# Side-chain changes in a nanobody directed at a PTS EIIB protein

The target was a PTS EIIB type-3 domain-containing protein from Chloroflexota.

Target sequence: MRVLIVCSWGMSTSLLVDSMLAAAQERGCELSVEALSAGEYAERVDACDIVLIAPQIRHLRKSIEKLAASAGKPVALIEPFHYATMNGQAVLEQVLSLLPSEGKTAT

Starting nanobody, numbered sequentially along the chain: EVQLVESGGGLVQPGGSLRLSCVGSGRNFDEYFVGWYRQAPGQEPEFLARIADDGELFYADSVKGRFTISRDLAKSTVYLQMDYLKPEDTAVYYCNAINVFLASEAWGQGTQVTVSS

Here is the predicted structure of the unmutated complex.
């Protein structure tokens, strides 16, 4: 499962990404997470399974969602509380709730 | 391909006002989401305001009611009007333009705003 997090300049997502990867490992779930800027997003969107929007760039949400829809990708805003607390388990649950069951899910 | 030039920074007393300008050059500037960030020494960058390509406005809670973003498409210019300035507003202010579909993002070099008596 490949997750793409769209974020803004100077925002650290590494702690959240590490927390998500740890949660996925505990569940026996294969996960890759890549964080990038909205300016890099169009070049990577086709290669992901789901798009997440960091709360700090909700002002770009409309444009990010429009591109995700044209690429056929599900998209969600990371709940601000989960981002603020670096709760990778909760964010992973957001991801899993939006993806179709694949018969291999361990969650 | 878009290039941004900021101006209007400077020294101002508490309670004063400044207007920052961001002049964009390049094709399709009217299709960009244009906004402002600031960064004070030792702090993380802070989003302030953005105007979408369709004119929708976004403000950070910290500046809502004091800062106003606007644009003049004929001049390819976006403005940040800053009123009731406080010492806490002291920072380097950066203009940002982004077009998600074109995978294009540009930043200005920054303009210093200092609020001090």
């Amino acid at each position: 499962m490949r997750v793409l997090i769209v974020c803004s300049w100077g925002m650290s997502t590494s702690l959240l990404v590490d927390s998500m990867l740890a949660a996925a490992q505990e569940r026996g779930c294969e996960l890759s997470v890549e964080a990038l800027s909205a300016g890099e997003y169009a070049e990577r969107v086709d290669a992901c399974d789901i798009v997440l929007i960091a709360p700090q760039i909700r002002h770009l949400r409309k444009s990010i969602e429009k591109l995700a829809a044209s690429a056929g990708k599900p998209v969600a805003l990371i709940e601000p509380f989960h981002y603020a607390t670096m709760n990778g388990q909760a964010v992973l649950e957001q991801v899993l709730s939006l993806l179709p069951s694949e018969g291999k899910t361990a969650t | 391909e878009v290039q941004l030039v900021e101006s209007g920074g400077g020294l101002v007393q508490p309670g004063g006002s400044l207007r920052l300008s961001c002049v964009g050059s390049g094709r399709n500037f009217d299709e960009y989401f244009v906004g402002w960030y600031r960064q004070a020494p030792g702090q993380e960058p802070e989003f302030l305001a953005r105007i979408a390509d369709d004119g929708e406005l976004f403000y950070a809670d910290s500046v809502k009611g004091r800062f106003t973003i606007s644009r003049d498409l004929a001049k390819s210019t976006v403005y940040l009007q800053m009123d009731y300035l406080k010492p806490e507003d002291t920072a380097v202010y950066y203009c940002n333009a982004i077009n998600v579909f074109l995978a294009s993002e540009a930043w200005g070099q920054g303009t210093q705003v200092t609020v001090s008596s």

All structures and binding outcomes were computed by modelling the interface, and none was measured.

## The CDR loops opposite target residues 58 to 67

Trial 1 made the change F101E in CDR3 of the starting design, and computed binding went down sharply. The binder's Phe101 had rested against Lys66 and Leu67 on a target helix, whereas the variant could not be placed reliably. Although glutamate can pair with lysine, it was probably a poor substitute for a ring covering nonpolar surface.

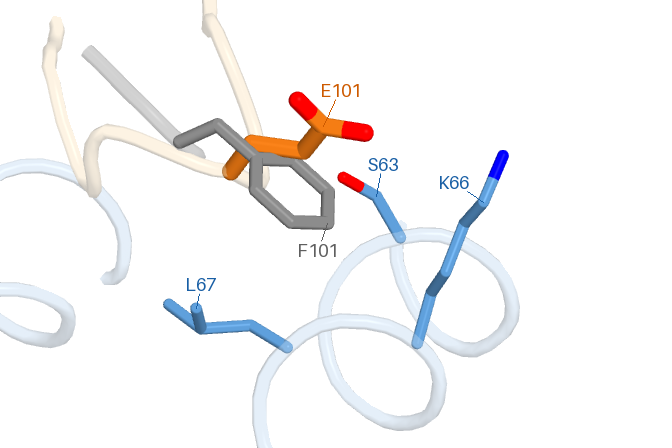
F101E overlaid on the earlier pose, with the old side chain gray, the new one orange, and target Ser63, Lys66 and Leu67 blue. Dashes in these pictures mark polar contacts in a single prediction; the description keeps to bonds found in a majority of the models.

Trial 2 combined F58D in CDR2 with S104H in CDR3 and was far inferior by the score. The binder's Phe58 had lain against target His59, while its Ser104 only grazed target Gly39. No dependable complex emerged, so lost aromatic packing could not be distinguished from crowding by the new histidine.

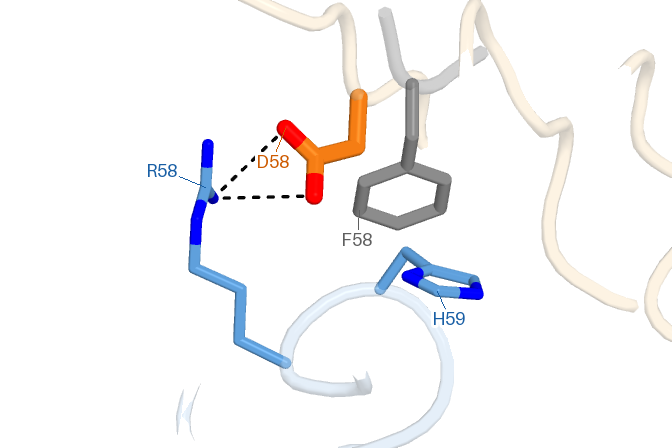
F58D beside target Arg58 and His59.

In trial 3, D54W, A103G and E105M were together predicted to impair binding severely. The binder's Asp54 in CDR2 had formed a salt bridge with target Lys62. In CDR3, Ala103 had touched target Glu43, and Glu105 had just reached target Ser37 and Gly39. The variant lacked both carboxylates and had no well-defined binding mode, leaving the responsible change unknown.

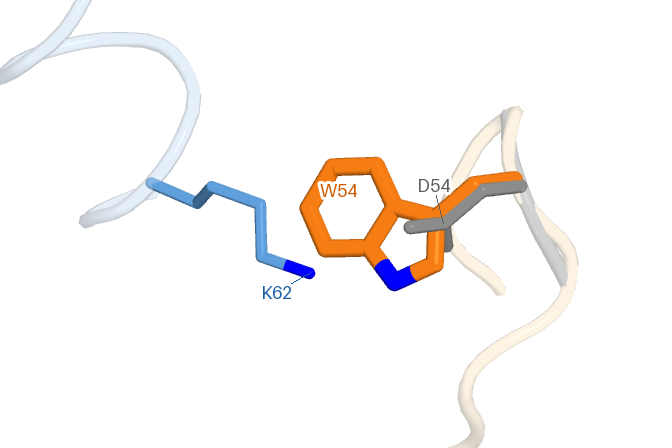
D54W superimposed on the earlier pose, near target Lys62.

Trial 4 paired F33Y in CDR1 with D54Q, making the nanobody much less likely to bind, by the model. Its Phe33 had contacted target Leu60 and Ser63. A hydroxyl near the leucine, or the loss of charge opposite target Lys62, may have been costly, but the predicted arrangement was too uncertain to tell.

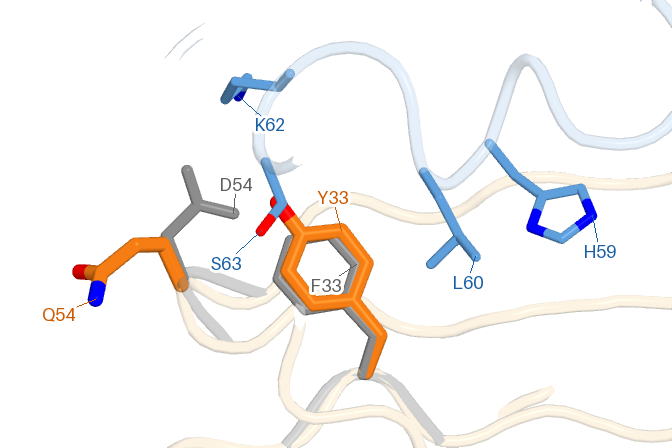
F33Y and D54Q on the earlier pose, with target His59, Leu60, Lys62 and Ser63.

F101Y alone, in trial 5, was expected to reduce affinity greatly. It added only a hydroxyl to the ring that had met target Lys66 and Leu67, yet the binder could no longer be positioned with confidence. Together with trial 1, this suggested that the site tolerated polar groups poorly in the starting design.

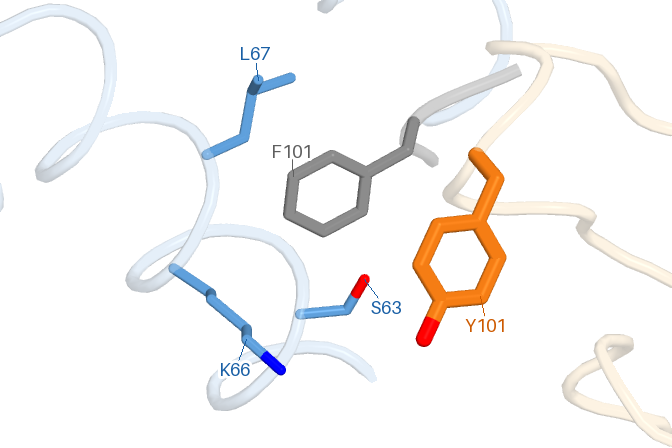
F101Y overlaid on the earlier pose, facing target Ser63, Lys66 and Leu67.

Trial 6 introduced D54Y, I98V and F101I and was inferior to the starting design by the score. In CDR3, Val98 preserved the contacts with target Ala38 and Leu60, while Ile101 reached target Leu67 but not Lys66. Tyr54 made no lasting contact, and the binder's Glu56 also lost its salt bridge to target Lys62. Binder Phe33 and Arg50 lost packing against target Ser63 and Leu60, respectively. A new contact between binder Glu44 and target Met11 apparently did not compensate.

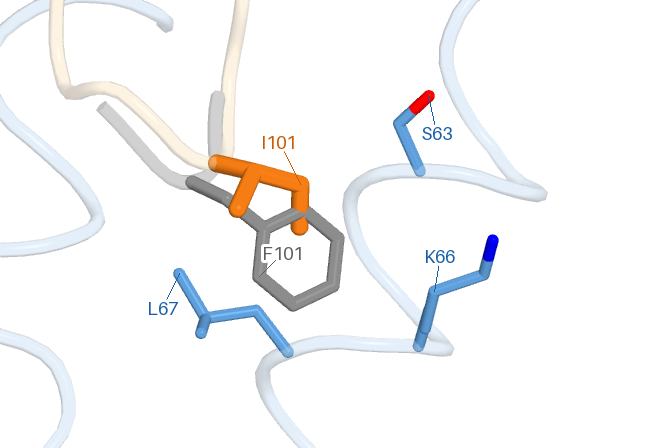
F101I beside target Ser63, Lys66 and Leu67.

With F33L in trial 7, computed binding went up, and the variant replaced the starting design as the best design so far. The binder's Leu33 retained contact with target Leu60, though not with Ser63 in this structure. A smaller aliphatic side chain may have fitted the target leucine more comfortably than a ring, but no added contact explained the gain.

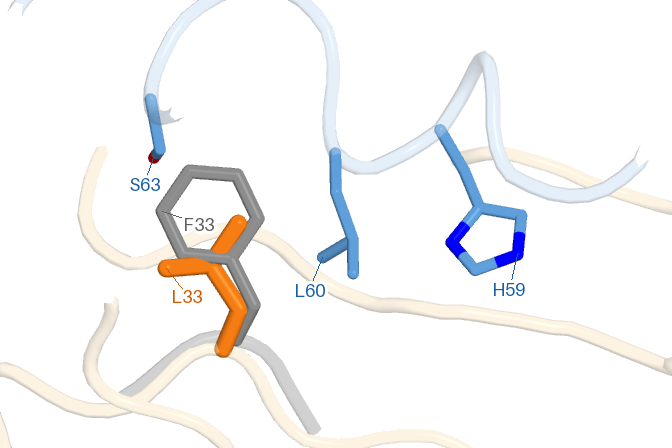
F33L with target His59, Leu60 and Ser63.

## CDR3 and the helix around target Gly39

Trial 8 added I98V, N99S and V100M to the Leu33 design and was predicted to improve binding, so all three changes were carried forward. Binder Val98 still met target Ala38 and Leu60, and position 99 had no persistent contact before or after. Met100 kept the valine's contacts with target Tyr41, Ser63, Ile64 and Leu67 and extended to Ala38 and Ala42, its long, flexible side chain spanning both helices.

Contacts shifted elsewhere in CDR3. Phe101 left target Lys66 and Leu67, Ala103 exchanged target Glu43 for Ala42, and Glu105 settled against target Gly39, hydrogen bonding to its backbone. Methionine's reach was a plausible cause of the gain, although the trial did not isolate it.

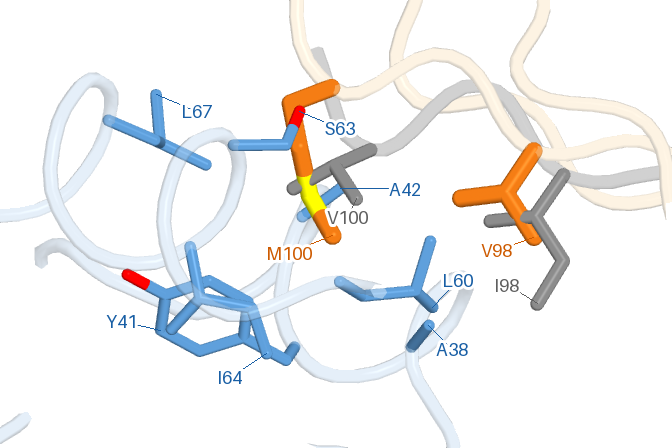
V100M and I98V among target Ala38, Tyr41, Ala42, Leu60, Ser63, Ile64 and Leu67.

Trial 9, E105N, was far inferior by the score to the best design so far. The binder's Glu105 had hydrogen bonded to target Ser37 and the Gly39 backbone, and the variant yielded no trustworthy complex. The start of a helix often suits a carboxylate because its backbone NH groups are exposed. Asparagine, shorter and neutral, probably could not fill that role.

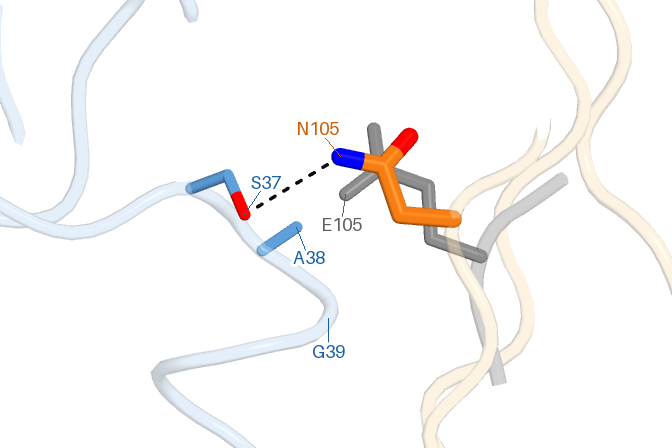
E105N next to target Ser37, Ala38 and Gly39.

D54E and E105Y, in trial 10, were expected to reduce affinity substantially. By this stage the binder's Asp54 had no stable partner, whereas its Glu105 engaged target Ser37 and Gly39. The variant's placement was unresolved, but trial 9 made the loss of Glu105 the likelier explanation.

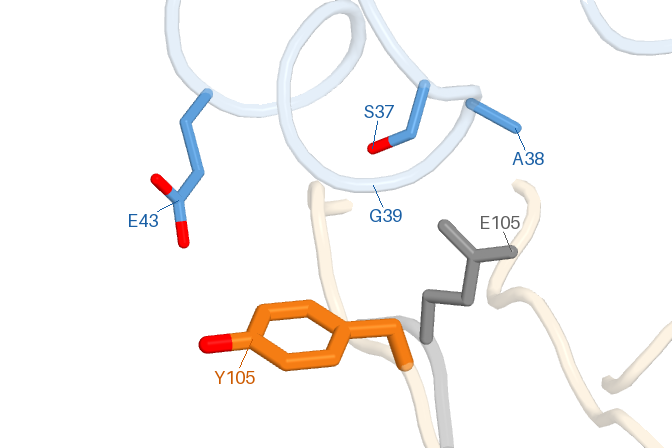
E105Y superimposed on the earlier pose, with target Ser37, Ala38, Gly39 and Glu43.

## The target's His59 loop and the helices facing CDR3

Trial 11 made the single CDR2 change R50H, and computed binding fell steeply. Binder Arg50 had hydrogen bonded to target His59 and lain against both His59 and Leu60. His50 kept only the packing against His59, probably because it lacked arginine's reach. The framework's Tyr37 gained a hydrogen bond to target His59 but gave up target Ser8 and Trp9, and binder Met100 lost target Ala42. The disturbance thus extended well beyond the changed residue.

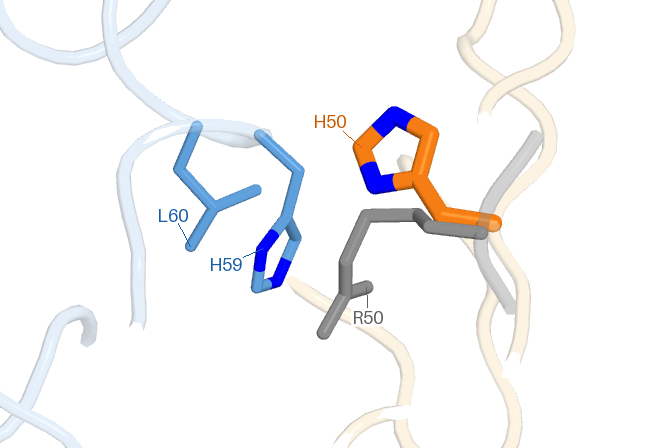
R50H opposite target His59 and Leu60.

In trial 12, M100V and A103T left the nanobody far less likely to bind, by the model. Its Met100 and Ala103 had both touched target Ala42, and no reliable geometry was found for their replacements. Valine had supported a defined complex earlier, so its shorter reach may have mattered mainly alongside the branched Thr103 or the other CDR3 changes already adopted.

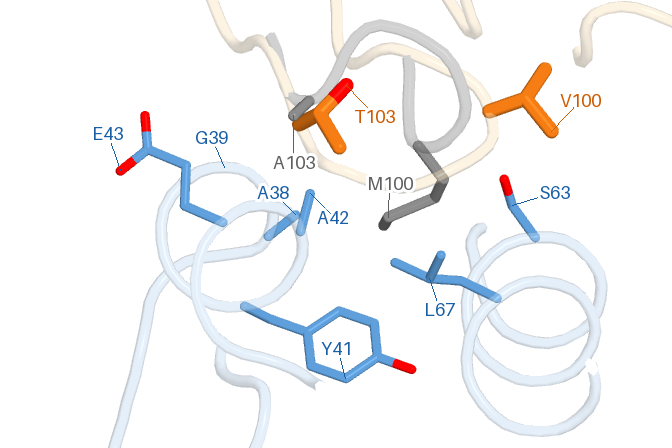
M100V and A103T on the earlier pose, near target Ala38, Tyr41, Ala42, Glu43, Ser63 and Leu67.

Trial 13 combined L33F with E105S and was predicted to impair binding greatly. In the best design so far, Leu33 contacted target Leu60 and Ser63, while Glu105 bonded to target Ser37 and Gly39. The variant's orientation was uncertain. Serine was probably too short to preserve those bonds, and restoring phenylalanine also undid the favorable change of trial 7.

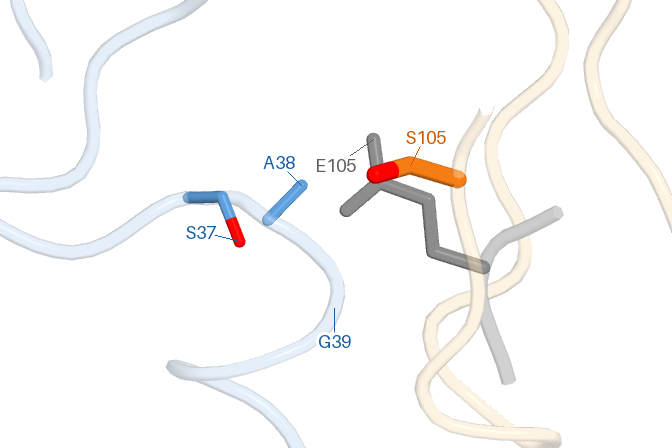
E105S beside target Ser37, Ala38 and Gly39.

## CDR2 and CDR3 around target Lys62 and Ala42

Trial 14 introduced D54E and A103K, which were expected to enhance affinity, and both were kept. Binder Lys103 touched target Ala42 as alanine had, and Glu54 only brushed target Lys62. The clearest difference was at the binder's neighboring Asp53, which gained packing against target Lys62 and Ser63 and a hydrogen bond to the Ser63 backbone. Lysine may also have complemented the charge of nearby target Glu43, but no salt bridge appeared, and neither change could be credited alone.

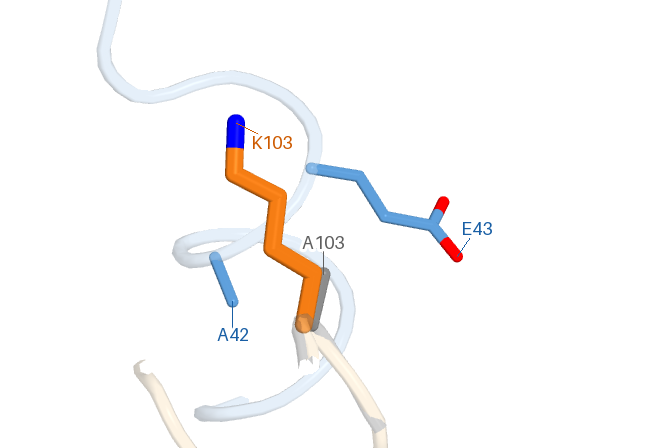
A103K with target Ala42 and Glu43.

With D53S and E56F in trial 15, computed binding dropped far below that of the new best design so far. Binder Asp53 had formed a salt bridge with target Lys66, and binder Glu56 another with target Lys62. The variant had no convincing position on the target, consistent with these lysines favoring acidic partners in CDR2.

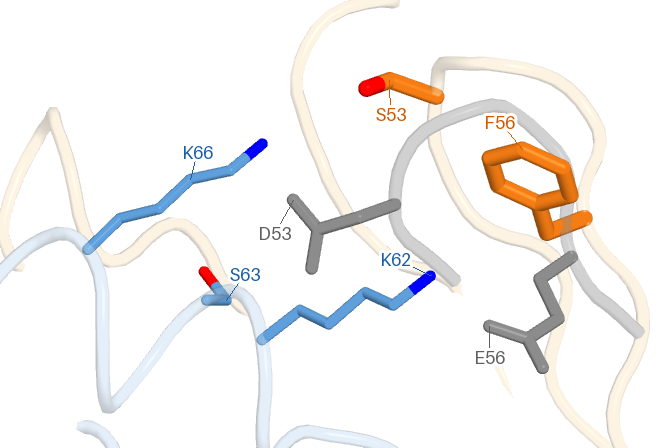
D53S and E56F overlaid on the earlier pose, with target Lys62, Ser63 and Lys66.

Trial 16, comprising F58Y, M100I and K103Y, was greatly inferior by the score. Binder Tyr58 kept target His59 and added Arg58, while Tyr103 remained against target Ala42. Ile100 contacted target Ile64 but no longer reached Ala42. Binder Glu105 lost its hydrogen bond to target Gly39, and binder Val98 and Gln39 parted from target Ala38 and Trp9, respectively. Branching at position 100 or bulk at 103 may have unseated CDR3, outweighing the added contacts.

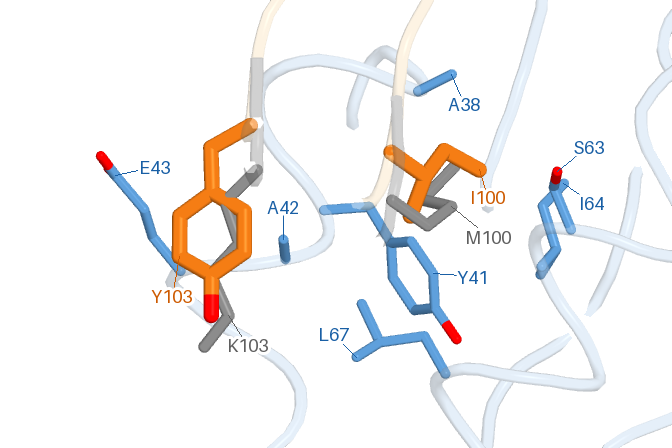
M100I and K103Y among target Ala38, Tyr41, Ala42, Glu43, Ser63, Ile64 and Leu67.

The reversions V98I and K103A in trial 17 made the nanobody less likely to bind, by the model. Ile98 retained target Ala38 and Leu60, and Ala103 retained target Ala42, so their own contacts did not explain the decline. Elsewhere, binder Tyr37 lost its hydrogen bond to target Ser8, and binder Gln39 and Met100 lost target Trp9 and Ala42, respectively. This suggested a shift in how the nanobody sat.

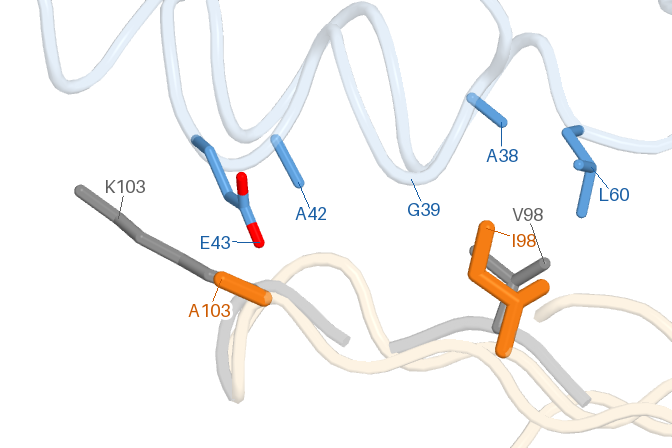
V98I and K103A near target Ala38, Gly39, Ala42, Glu43 and Leu60.

Trial 18 brought together R50K, F58R and K103G and was predicted to impair binding severely. Binder Arg50 and Phe58 had both engaged target His59, and binder Lys103 had met target Ala42. No credible complex was obtained. Lysine lacks arginine's broad hydrogen-bonding group, an arginine at 58 might be repelled by the target's own Arg58, and glycine could loosen CDR3, but these possibilities were not separated.

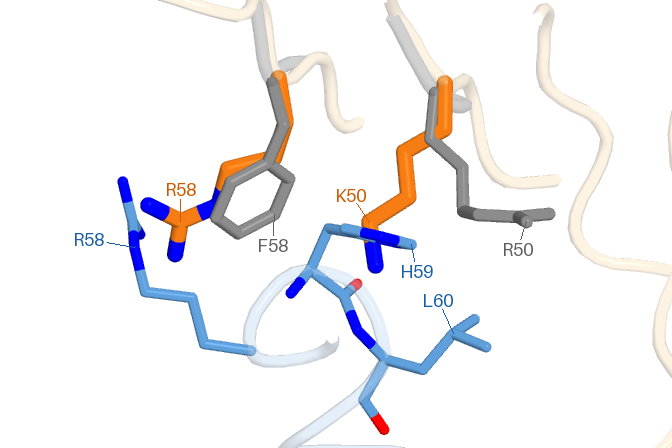
R50K and F58R on the earlier pose, facing target Arg58, His59 and Leu60.

## The interface as a whole

The best design overall came from trial 14 and carried F33L, D54E, I98V, N99S, V100M and A103K. It was far superior to the starting design by the score, and its interface was predicted with confidence.

Final sequence: EVQLVESGGGLVQPGGSLRLSCVGSGRNFDEYLVGWYRQAPGQEPEFLARIADEGELFYADSVKGRFTISRDLAKSTVYLQMDYLKPEDTAVYYCNAVSMFLKSEAWGQGTQVTVSS

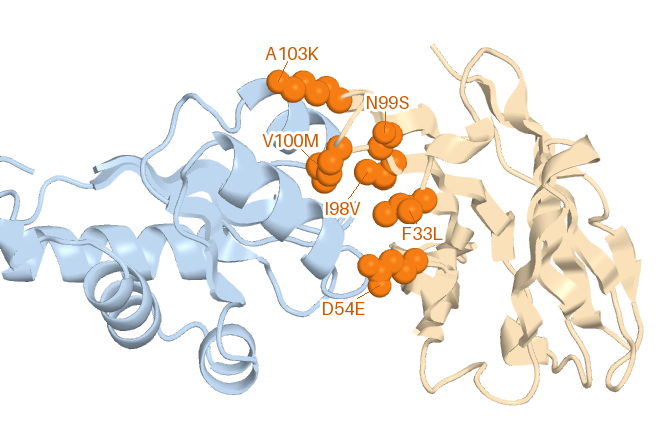
The final complex, with the target pale blue, the binder pale orange and side chains that differ from the start as orange spheres.

The predictions favored a binder with aliphatic side chains on the target's nonpolar surface: leucine rather than phenylalanine at 33 against target Leu60, valine at 98 between target Ala38 and Leu60, and methionine at 100 spanning the two helices. Of these, only Leu33 was tested alone. Glu54 and Lys103 were likewise favored only as a pair. Framework residues Tyr37, Gln39, Pro45, Tyr94 and Trp107 surrounded target Trp9, and binder Phe47 met target His59, but none was varied.

Among polar contacts, the predictions most clearly favored long hydrogen-bonding side chains: binder Arg50 at target His59, and binder Glu105 at target Ser37 and Gly39. Combined changes also supported keeping the binder's Phe58 against His59, and its acidic Asp53 and Glu56 opposite target Lys66 and Lys62. The changes to avoid, by the model, were shortening Arg50, replacing the carboxylate at 105, removing the acids at 53 and 56 together, and placing a polar group at 101, at least while that position lay against target Leu67.